# A nanobody on the surface of nitrogen regulatory protein P-II

Let us begin with the surface the binder covered: a patch of loops and short helical stretches on nitrogen regulatory protein P-II from Fusobacteriaceae, where aromatic rings lay among polar and charged side chains.

Here is the target: MEEYKLLRIICDSSLEDELVGILAGEGIEEYTIFPSLKGSWEKTKKHLDNHVWPGTDSIIFTVLEKNRCEKIIEKFKMKKESMDYYITFKILVTSVDLYLK

And here is the starting binder, a nanobody of 126 residues: QVQLVESGGGLVQAGGSLRLSCAVSGRTSGILRTGWFRQAPGKEREFVAGIIAGNGNTYVADSAKGRFTISRDNAKNSVYLQMDSLKPEDTALYYCAAEVLVRRPGSPRYVPENYWGQGTQVTVSS

Backbone model:
């Protein structure tokens, strides 16, 4: 029985295209994007009270076989470690009990 | 720092069109998004349209959807707002804006800040 993972990436919309590019670089072409979301993930942005721009968050959502998910997580960790700026970029992974394709 | 200079405002009759331009100069690295806001007398400044810097995706406020189009010309470092089918309710001071990553003294990381132009007046007569 194959083990599947649900990958959710919560990010500032300015990162969306680059993160999709990382997925594409690993041959991952199936995903859903929830664009233009309101969110509150960064204390500094919240304290600066800079919610002038509407809908600045995106969620990239996909289901991956476990080994593929581990590979893509390493790529996202490398991206996150290379960043020297503070904007929303969160990665969540959960197990999938049942995937009816 | 980033500098934003608007032009193209003026007086127009209802149903008419105007094209606003915003010249973007100075430090342009770290821009997350650019766009247009407007402020009518006695009202709060409101979002009109924006462009995400990385992917170029555009988005427009519901009040302007189908009538206003935002675009950019990267070679000229300019952002445009094409306003069609103008209504008296569109009368406002229109601001070009950018959200830009900046590093404050003593901060270990860059954080987003807003920058505003001086605004250009649009007046729509009935």
């Amino acid at each position: 029985m194959e083990e599947y993972k649900l990958l959710r990436i919560i990010c500032d919309s300015s990162l969306e295209d680059e993160l999709v590019g990382i997925l594409a670089g690993e041959g991952i072409e199936e995903y859903t994007i929830f664009p233009s979301l309101k969110g509150s993930w960064e204390k500094t942005k919240k304290h600066l009270d800079n919610h002038v721009w509407p809908g600045t968050d995106s969620i990239i959502f996909t289901v991956l076989e476990k080994n593929r998910c581990e590979k893509i997580i390493e790529k996202f960790k490398m991206k996150k470690e290379s960043m020297d700026y503070y904007i929303t970029f969160k990665i969540l992974v959960t197990s999938v009990d049942l995937y009816l394709k | 720092q980033v500098q934003l200079v608007e032009s193209g405002g003026g007086l127009v009759q209802a149903g008419g069109s105007l094209r606003l331009s915003c010249a973007v100069s100075g430090r342009t690295s770290g821009i997350l998004r650019t766009g247009w806001f407007r402020q009518a007398p006695g009202k709060e400044r409101e979002f009109v349209a924006g462009i995400i810097a990385g992917n170029g995706n555009t988005y427009v406020a519901d009040s302007a959807k189908g009538r206003f189009t935002i675009s950019r010309d990267n070679a000229k470092n300019s952002v445009y707002l094409q306003m069609d089918s103008l209504k008296p309710e569109d009368t406002a001071l229109y601001y070009c804006a950018a959200e830009v990553l900046v590093r404050r003294p003593g901060s270990p990381r860059y954080v987003p800040e807003n920058y505003w132009g001086q605004g250009t007046q649009v007046t729509v007569s009935s």

Numbering runs sequentially along each chain and follows no antibody scheme. Every structure was modelled, and every verdict on binding was a prediction from those models, not a measurement.

At the start, the nanobody's CDR1 and CDR2 loops faced the target from Asp12 to Asp17, while CDR3 ran along target Asp84 to Tyr86. Framework and CDR residues together surrounded target Val52, Trp53 and Pro54. Each variant was made from the best design up to that point, the baseline, and compared with it.

## 1. R33L and V111N

With R33L and V111N, the nanobody was likely a far poorer binder than the baseline. In CDR1, Arg33 had formed a salt bridge with target Asp12 and rested against target Trp53 and Thr56. In CDR3, Val111 had met target Thr44, Leu48 and Tyr86.

The variant could not be placed reliably. Leucine cannot pair with an acid, and asparagine is a polar substitute for valine, so either replacement could have hurt.

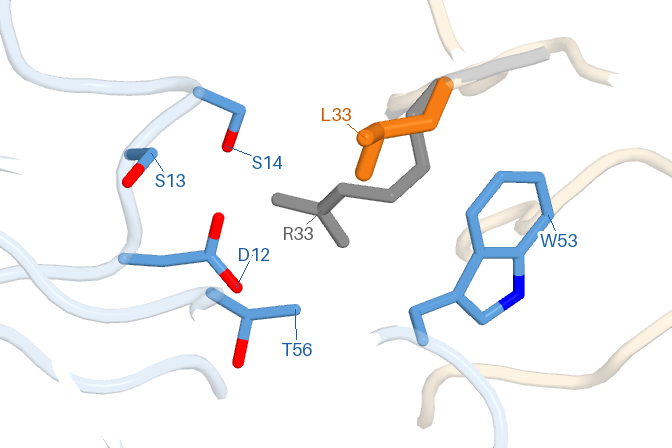
R33L, with the variant laid onto the earlier pose, showing the old side chain in gray, the new one in orange, and target Asp12, Trp53 and Thr56 in blue. In every panel, a dashed line is a polar contact in that particular model; the text goes by what most predictions agree on, which may be fewer bonds.

## 2. L101M and E113S

L101M and E113S, both in CDR3, sent predicted binding down. Leu101 had leaned on target Tyr85, whereas Glu113 had no consistent partner. No trustworthy pose emerged, so the cause stayed open, though flexible methionine may have sat less well against the ring.

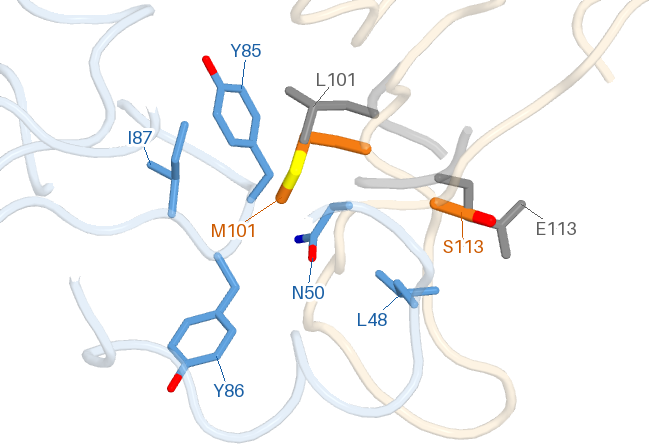
L101M and E113S, with target Leu48, Asn50, Tyr85, Tyr86 and Ile87.

## 3. Y110N and E113V

After Y110N and E113V in CDR3, the complex was expected to form about as readily as before, and the baseline stayed. Tyr110 had lain against target Asp84 and Tyr85, its backbone hydrogen-bonded to that of target Tyr86. Asparagine kept that bond and the Tyr85 contact, and also bonded to the backbone of Asp84. Val113, like the glutamate, found no steady partner.

Main-chain bonds do not require an aromatic side chain, which may explain the tolerance at position 110.

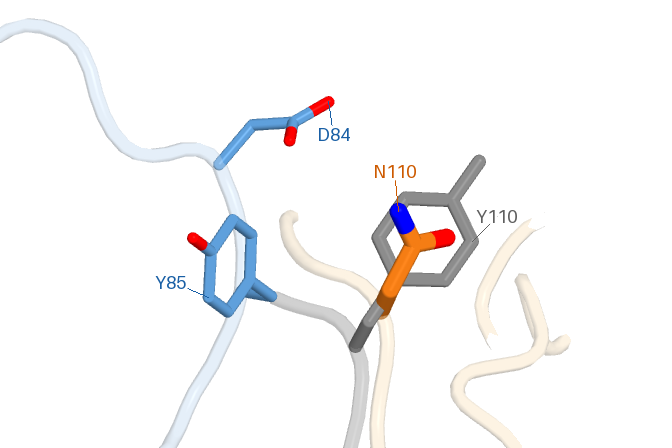
Y110N beside target Asp84 and Tyr85.

## 4. P112G and N114V

Placed in the baseline, P112G and N114V shifted predicted binding unfavorably. In CDR3, Pro112 had only grazed target Leu48, Asn50, Tyr86 and Ile87, while Asn114 had hydrogen-bonded to target Trp53.

The new arrangement was uncertain. Valine's side chain cannot make that bond, and glycine frees a backbone that proline restrains, so both were plausible causes.

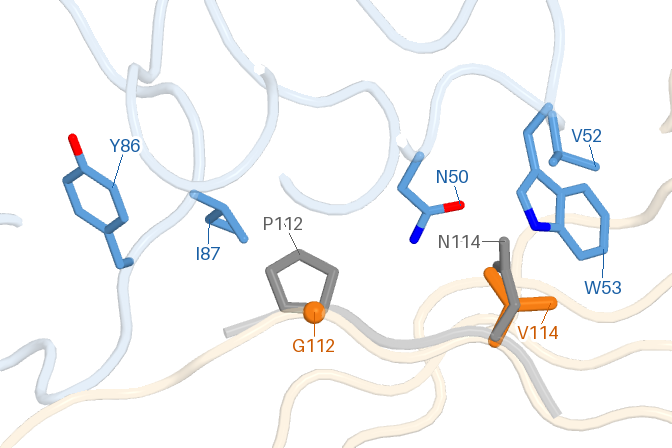
P112G and N114V, with the variant laid onto the earlier pose, near target Asn50, Trp53 and Tyr86.

## 5. R33L and N55F

R33L with N55F gave what was predicted to be a much weaker binder. Arg33 again gave up the charge that had paired with target Asp12. In CDR2, Asn55 had touched target Asp17, and phenylalanine offered that acid no comparable polar group. Without a dependable pose I cannot divide the blame, but R33L had now appeared in two large losses.

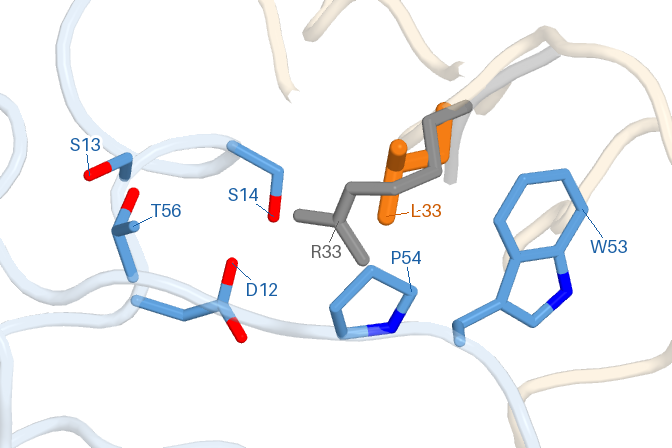
R33L among target Asp12, Ser13, Ser14, Trp53, Pro54 and Thr56.

## 6. R33S and Y110F

With R33S and Y110F, computed binding fell steeply, and the model settled on no convincing complex. Serine lacked both the charge Arg33 had presented to target Asp12 and the length it had laid along target Trp53. Phenylalanine removed only a hydroxyl from the ring beside target Asp84 and Tyr85. Since position 110 had already accepted asparagine, losing the arginine was the likelier cause.

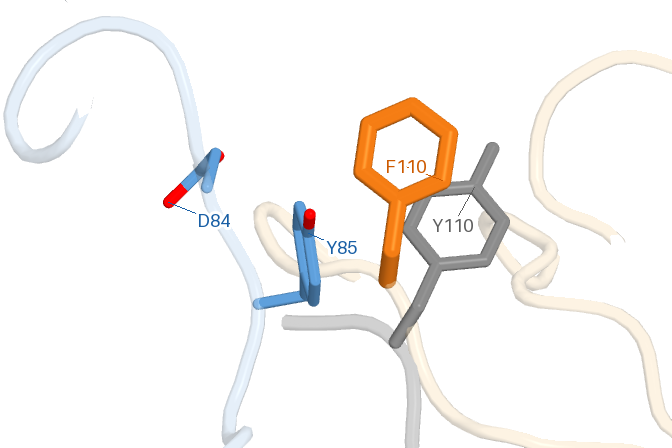
Y110F next to target Asp84 and Tyr85.

## 7. I52V and N55R

Once CDR2 carried I52V and N55R, the complex was predicted to form more readily, and this variant became the baseline. The binder's Val52 kept the contacts isoleucine had made with target Ser13 and Ser14. Where Asn55 had simply rested against target Asp17, arginine added a salt bridge and a hydrogen bond involving the backbone.

Charge pairing was the natural explanation, although the two replacements were never tested apart.

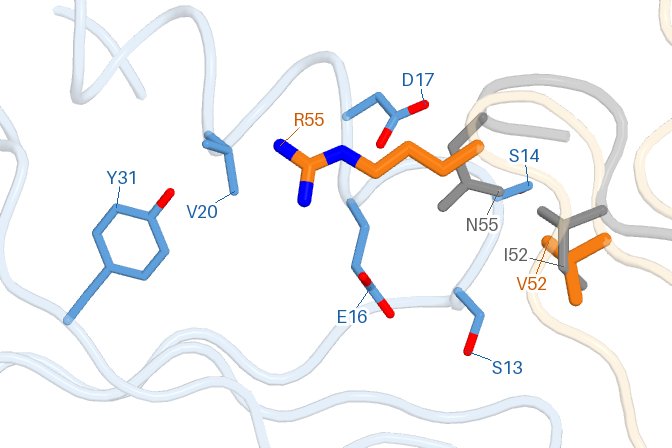
I52V and N55R, facing target Ser13, Ser14, Glu16 and Asp17.

## 8. G54A and R55E

G54A and R55E moved modelled binding sharply in the unfavorable direction. In CDR2, Gly54 had just brushed target Asp17, the salt-bridge partner of Arg55.

There was no reliable structure to inspect, but glutamate would presumably have been repelled by that aspartate. Alanine's added methyl group might also have crowded the loop.

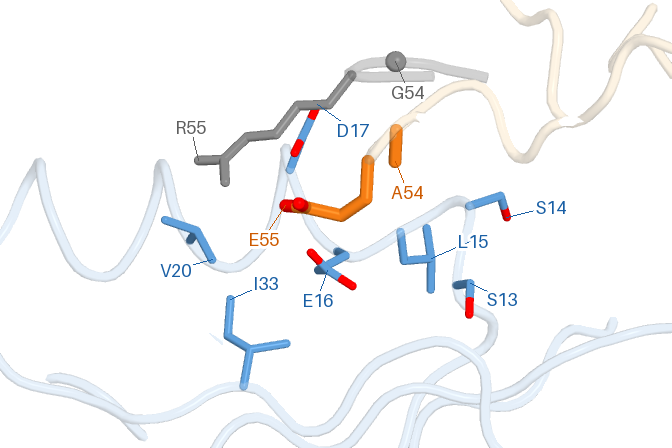
G54A and R55E, with target Ser13, Ser14, Glu16 and Asp17.

## 9. L101T and S107L

L101T and S107L in CDR3 made a better binder by prediction, and both were carried forward. Thr101 lay against target Tyr85, as leucine had. Ser107 had lacked a regular partner, and Leu107 made glancing contact with target Tyr86.

Elsewhere, binder Pro108 came to rest on target Tyr86, and binder Arg33 gained a hydrogen bond to target Ser13. The benefit may therefore have come from a small resettling of the interface.

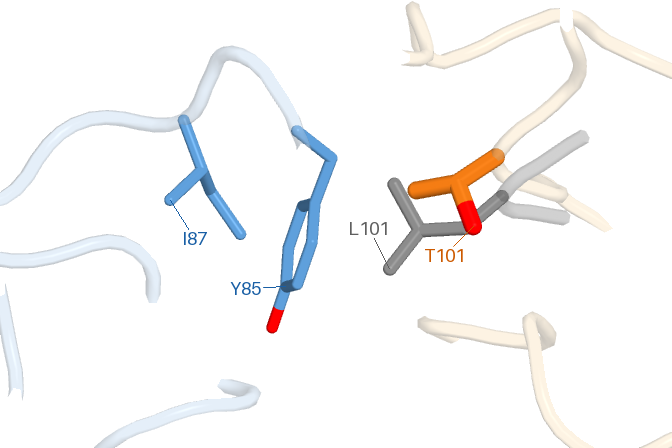
L101T beside target Tyr85 and Ile87.

## 10. T34G and P112A

On introducing T34G and P112A, predicted binding dropped far below the baseline. Position 34 in CDR1 skimmed target Trp53 both before and after. In CDR3, Pro112 had by now been sitting against target Lys45, whereas alanine only grazed Lys45 and its neighbor Thr44.

Other contacts were reshuffled. Binder Leu32 traded target Ser14 for Tyr85, binder Arg33 traded target Thr56 for Gly55, and target Val52 passed from binder Phe37 to Tyr59. Both replacements allowed more backbone freedom, which perhaps loosened the fit.

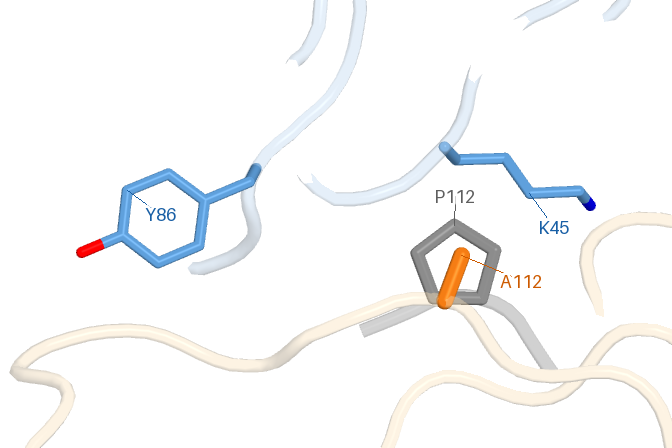
P112A near target Lys45 and Tyr86.

## 11. L32T and N114V

With L32T and N114V, the complex was expected to form far less readily. Leu32 in CDR1 had reached target Ser14 and Ile87, and Asn114 in CDR3 had bonded to target Trp53.

The variant's position could not be pinned down. Threonine offered less nonpolar surface and valine no hydrogen-bonding group, so separate footholds may have weakened together.

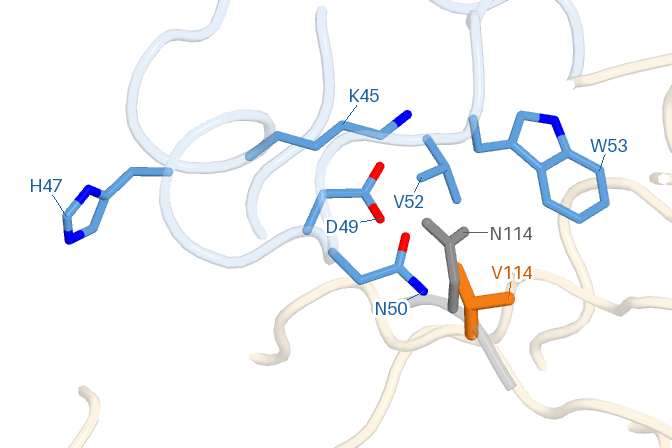
N114V, with target Lys45, Asn50, Val52 and Trp53.

## 12. A53G and V100A

Added to the baseline, A53G and V100A shifted computed binding favorably, and both were kept. In CDR2, Ala53 had lightly touched target Ser14 and Asp17, and glycine retained only the touch on Ser14. Position 100 in CDR3 had no lasting target contact in either form. Both side chains became smaller, but the contacts did not explain the gain.

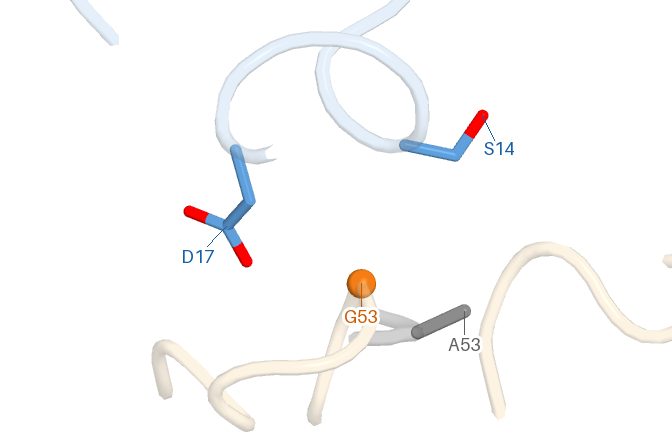
A53G next to target Ser14 and Asp17.

## 13. L32F and G35W

L32F and G35W in CDR1 yielded a far poorer binder in the model. Leu32 had spanned target Ser14, Tyr85 and Ile87, and phenylalanine let go of Ser14. Gly35 had sat at the edge of target Trp53, whereas tryptophan pressed on target Pro54.

The nanobody moved. Its Asn114 gained a hydrogen bond to target Lys45, but its Arg33 lost target Ser13, Trp53 and Thr56. I would infer that the added bulk pushed it out of its seat.

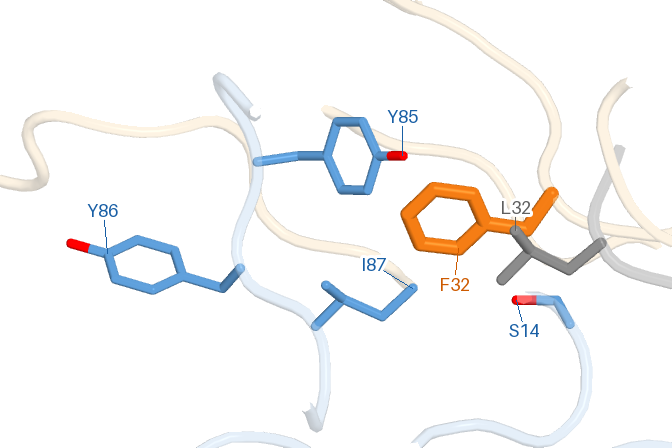
L32F among target Ser14, Tyr85, Tyr86 and Ile87.

## 14. R109T and E113V

R109T and E113V in CDR3 took predicted binding down a long way. Arg109 had stretched along target Asp84, Tyr85 and Tyr86, while threonine, in a shifted pose, met target Thr44. Position 113 remained unengaged. Binder Leu32 also lost target Ser14, and binder Arg33 lost target Ser13 and Thr56.

Because E113V had been tolerated in variant 3, suspicion fell on R109T. Threonine was probably too short to cover that acidic and aromatic stretch.

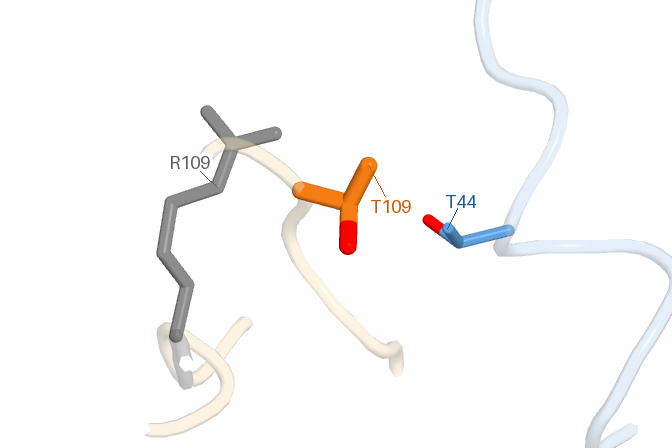
R109T, with the old binder laid onto the new pose, beside target Thr44.

## 15. R33S and N114S

After R33S and N114S, the modelled complex was much less inclined to form. Ser33 touched only target Pro54, giving up arginine's salt bridge to Asp12, hydrogen bond to Ser13 and contact with Trp53 and Thr56. Ser114 lost asparagine's hold on target Val52 and Trp53.

The binder's own Val52 picked up target Trp53, but its Leu32 and Phe47 lost contacts. Both serines were polar, yet seemingly lacked the reach of the residues they replaced.

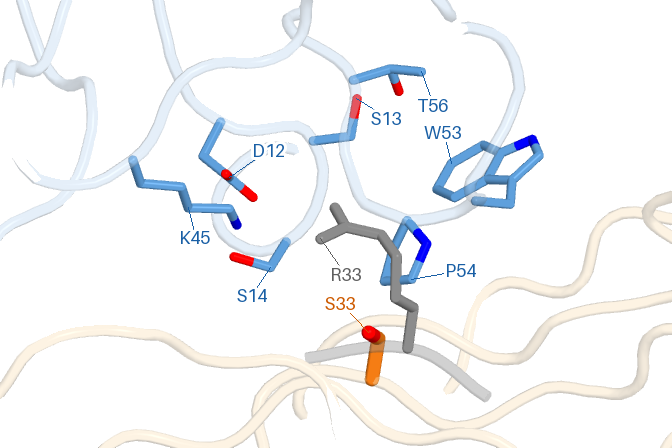
R33S, with target Asp12, Ser13, Trp53, Pro54 and Thr56.

## 16. L32I and Y110F

L32I and Y110F left predicted binding about where it was, and were not carried forward. In CDR1, Ile32 kept target Ile87 but dropped Ser14 and Tyr85, while binder Tyr59 lost target Pro54. In CDR3, Phe110 preserved tyrosine's packing and its backbone bonds to target Asp84 and Tyr86. The hydroxyl appeared dispensable, and position 32 seemed to accept an aliphatic side chain of the same size.

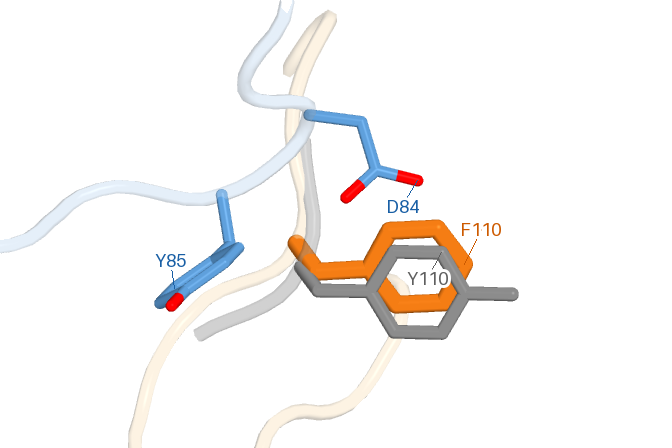
Y110F against target Asp84 and Tyr85.

## The resulting design and what the target wanted

The best design was variant 12, which carried I52V, A53G, N55R, V100A, L101T and S107L. It was predicted to bind far better than the start, and its interface was modelled with confidence.

Here is its sequence: QVQLVESGGGLVQAGGSLRLSCAVSGRTSGILRTGWFRQAPGKEREFVAGIVGGRGNTYVADSAKGRFTISRDNAKNSVYLQMDSLKPEDTALYYCAAEATVRRPGLPRYVPENYWGQGTQVTVSS

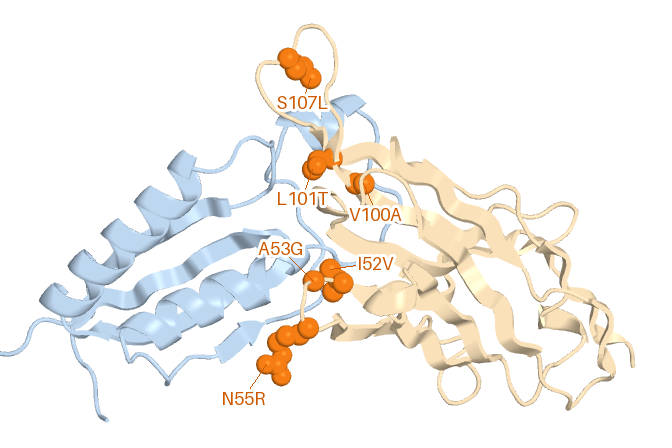
The whole final complex, with the target in pale blue, the binder in pale orange, and side chains that differ from the start as orange spheres.

So what did the predictions favor? First, they favored long, positive side chains facing the target's acids. Binder Arg33 paired with target Asp12, and every variant lacking it fared far worse, though each carried a second replacement. Binder Arg55 faced target Asp17, although the final model showed contact without the earlier salt bridge. Binder Arg109 covered target Asp84 to Tyr86.

Second, they favored a close enclosure of target Val52, Trp53 and Pro54, supplied by binder Phe37, Phe47, Tyr59, Ala97, Glu99 and Trp116, with Asn114 hydrogen-bonding to Trp53. Glu99 also formed a salt bridge with target Lys45.

Third, they favored moderately sized side chains around target Tyr85 to Ile87: leucine or isoleucine at binder position 32 and threonine at 101, alongside the unchanged Pro108 and Val111. Position 110 seemed to work mainly through its backbone, accepting tyrosine, phenylalanine or asparagine.

Since the replacements came in pairs, the warnings are inferences too. The predictions argued against an acid at binder position 55, bulky rings at 32 and 35 together, shorter side chains at 33, 109 or 114, and the loss of proline at 112.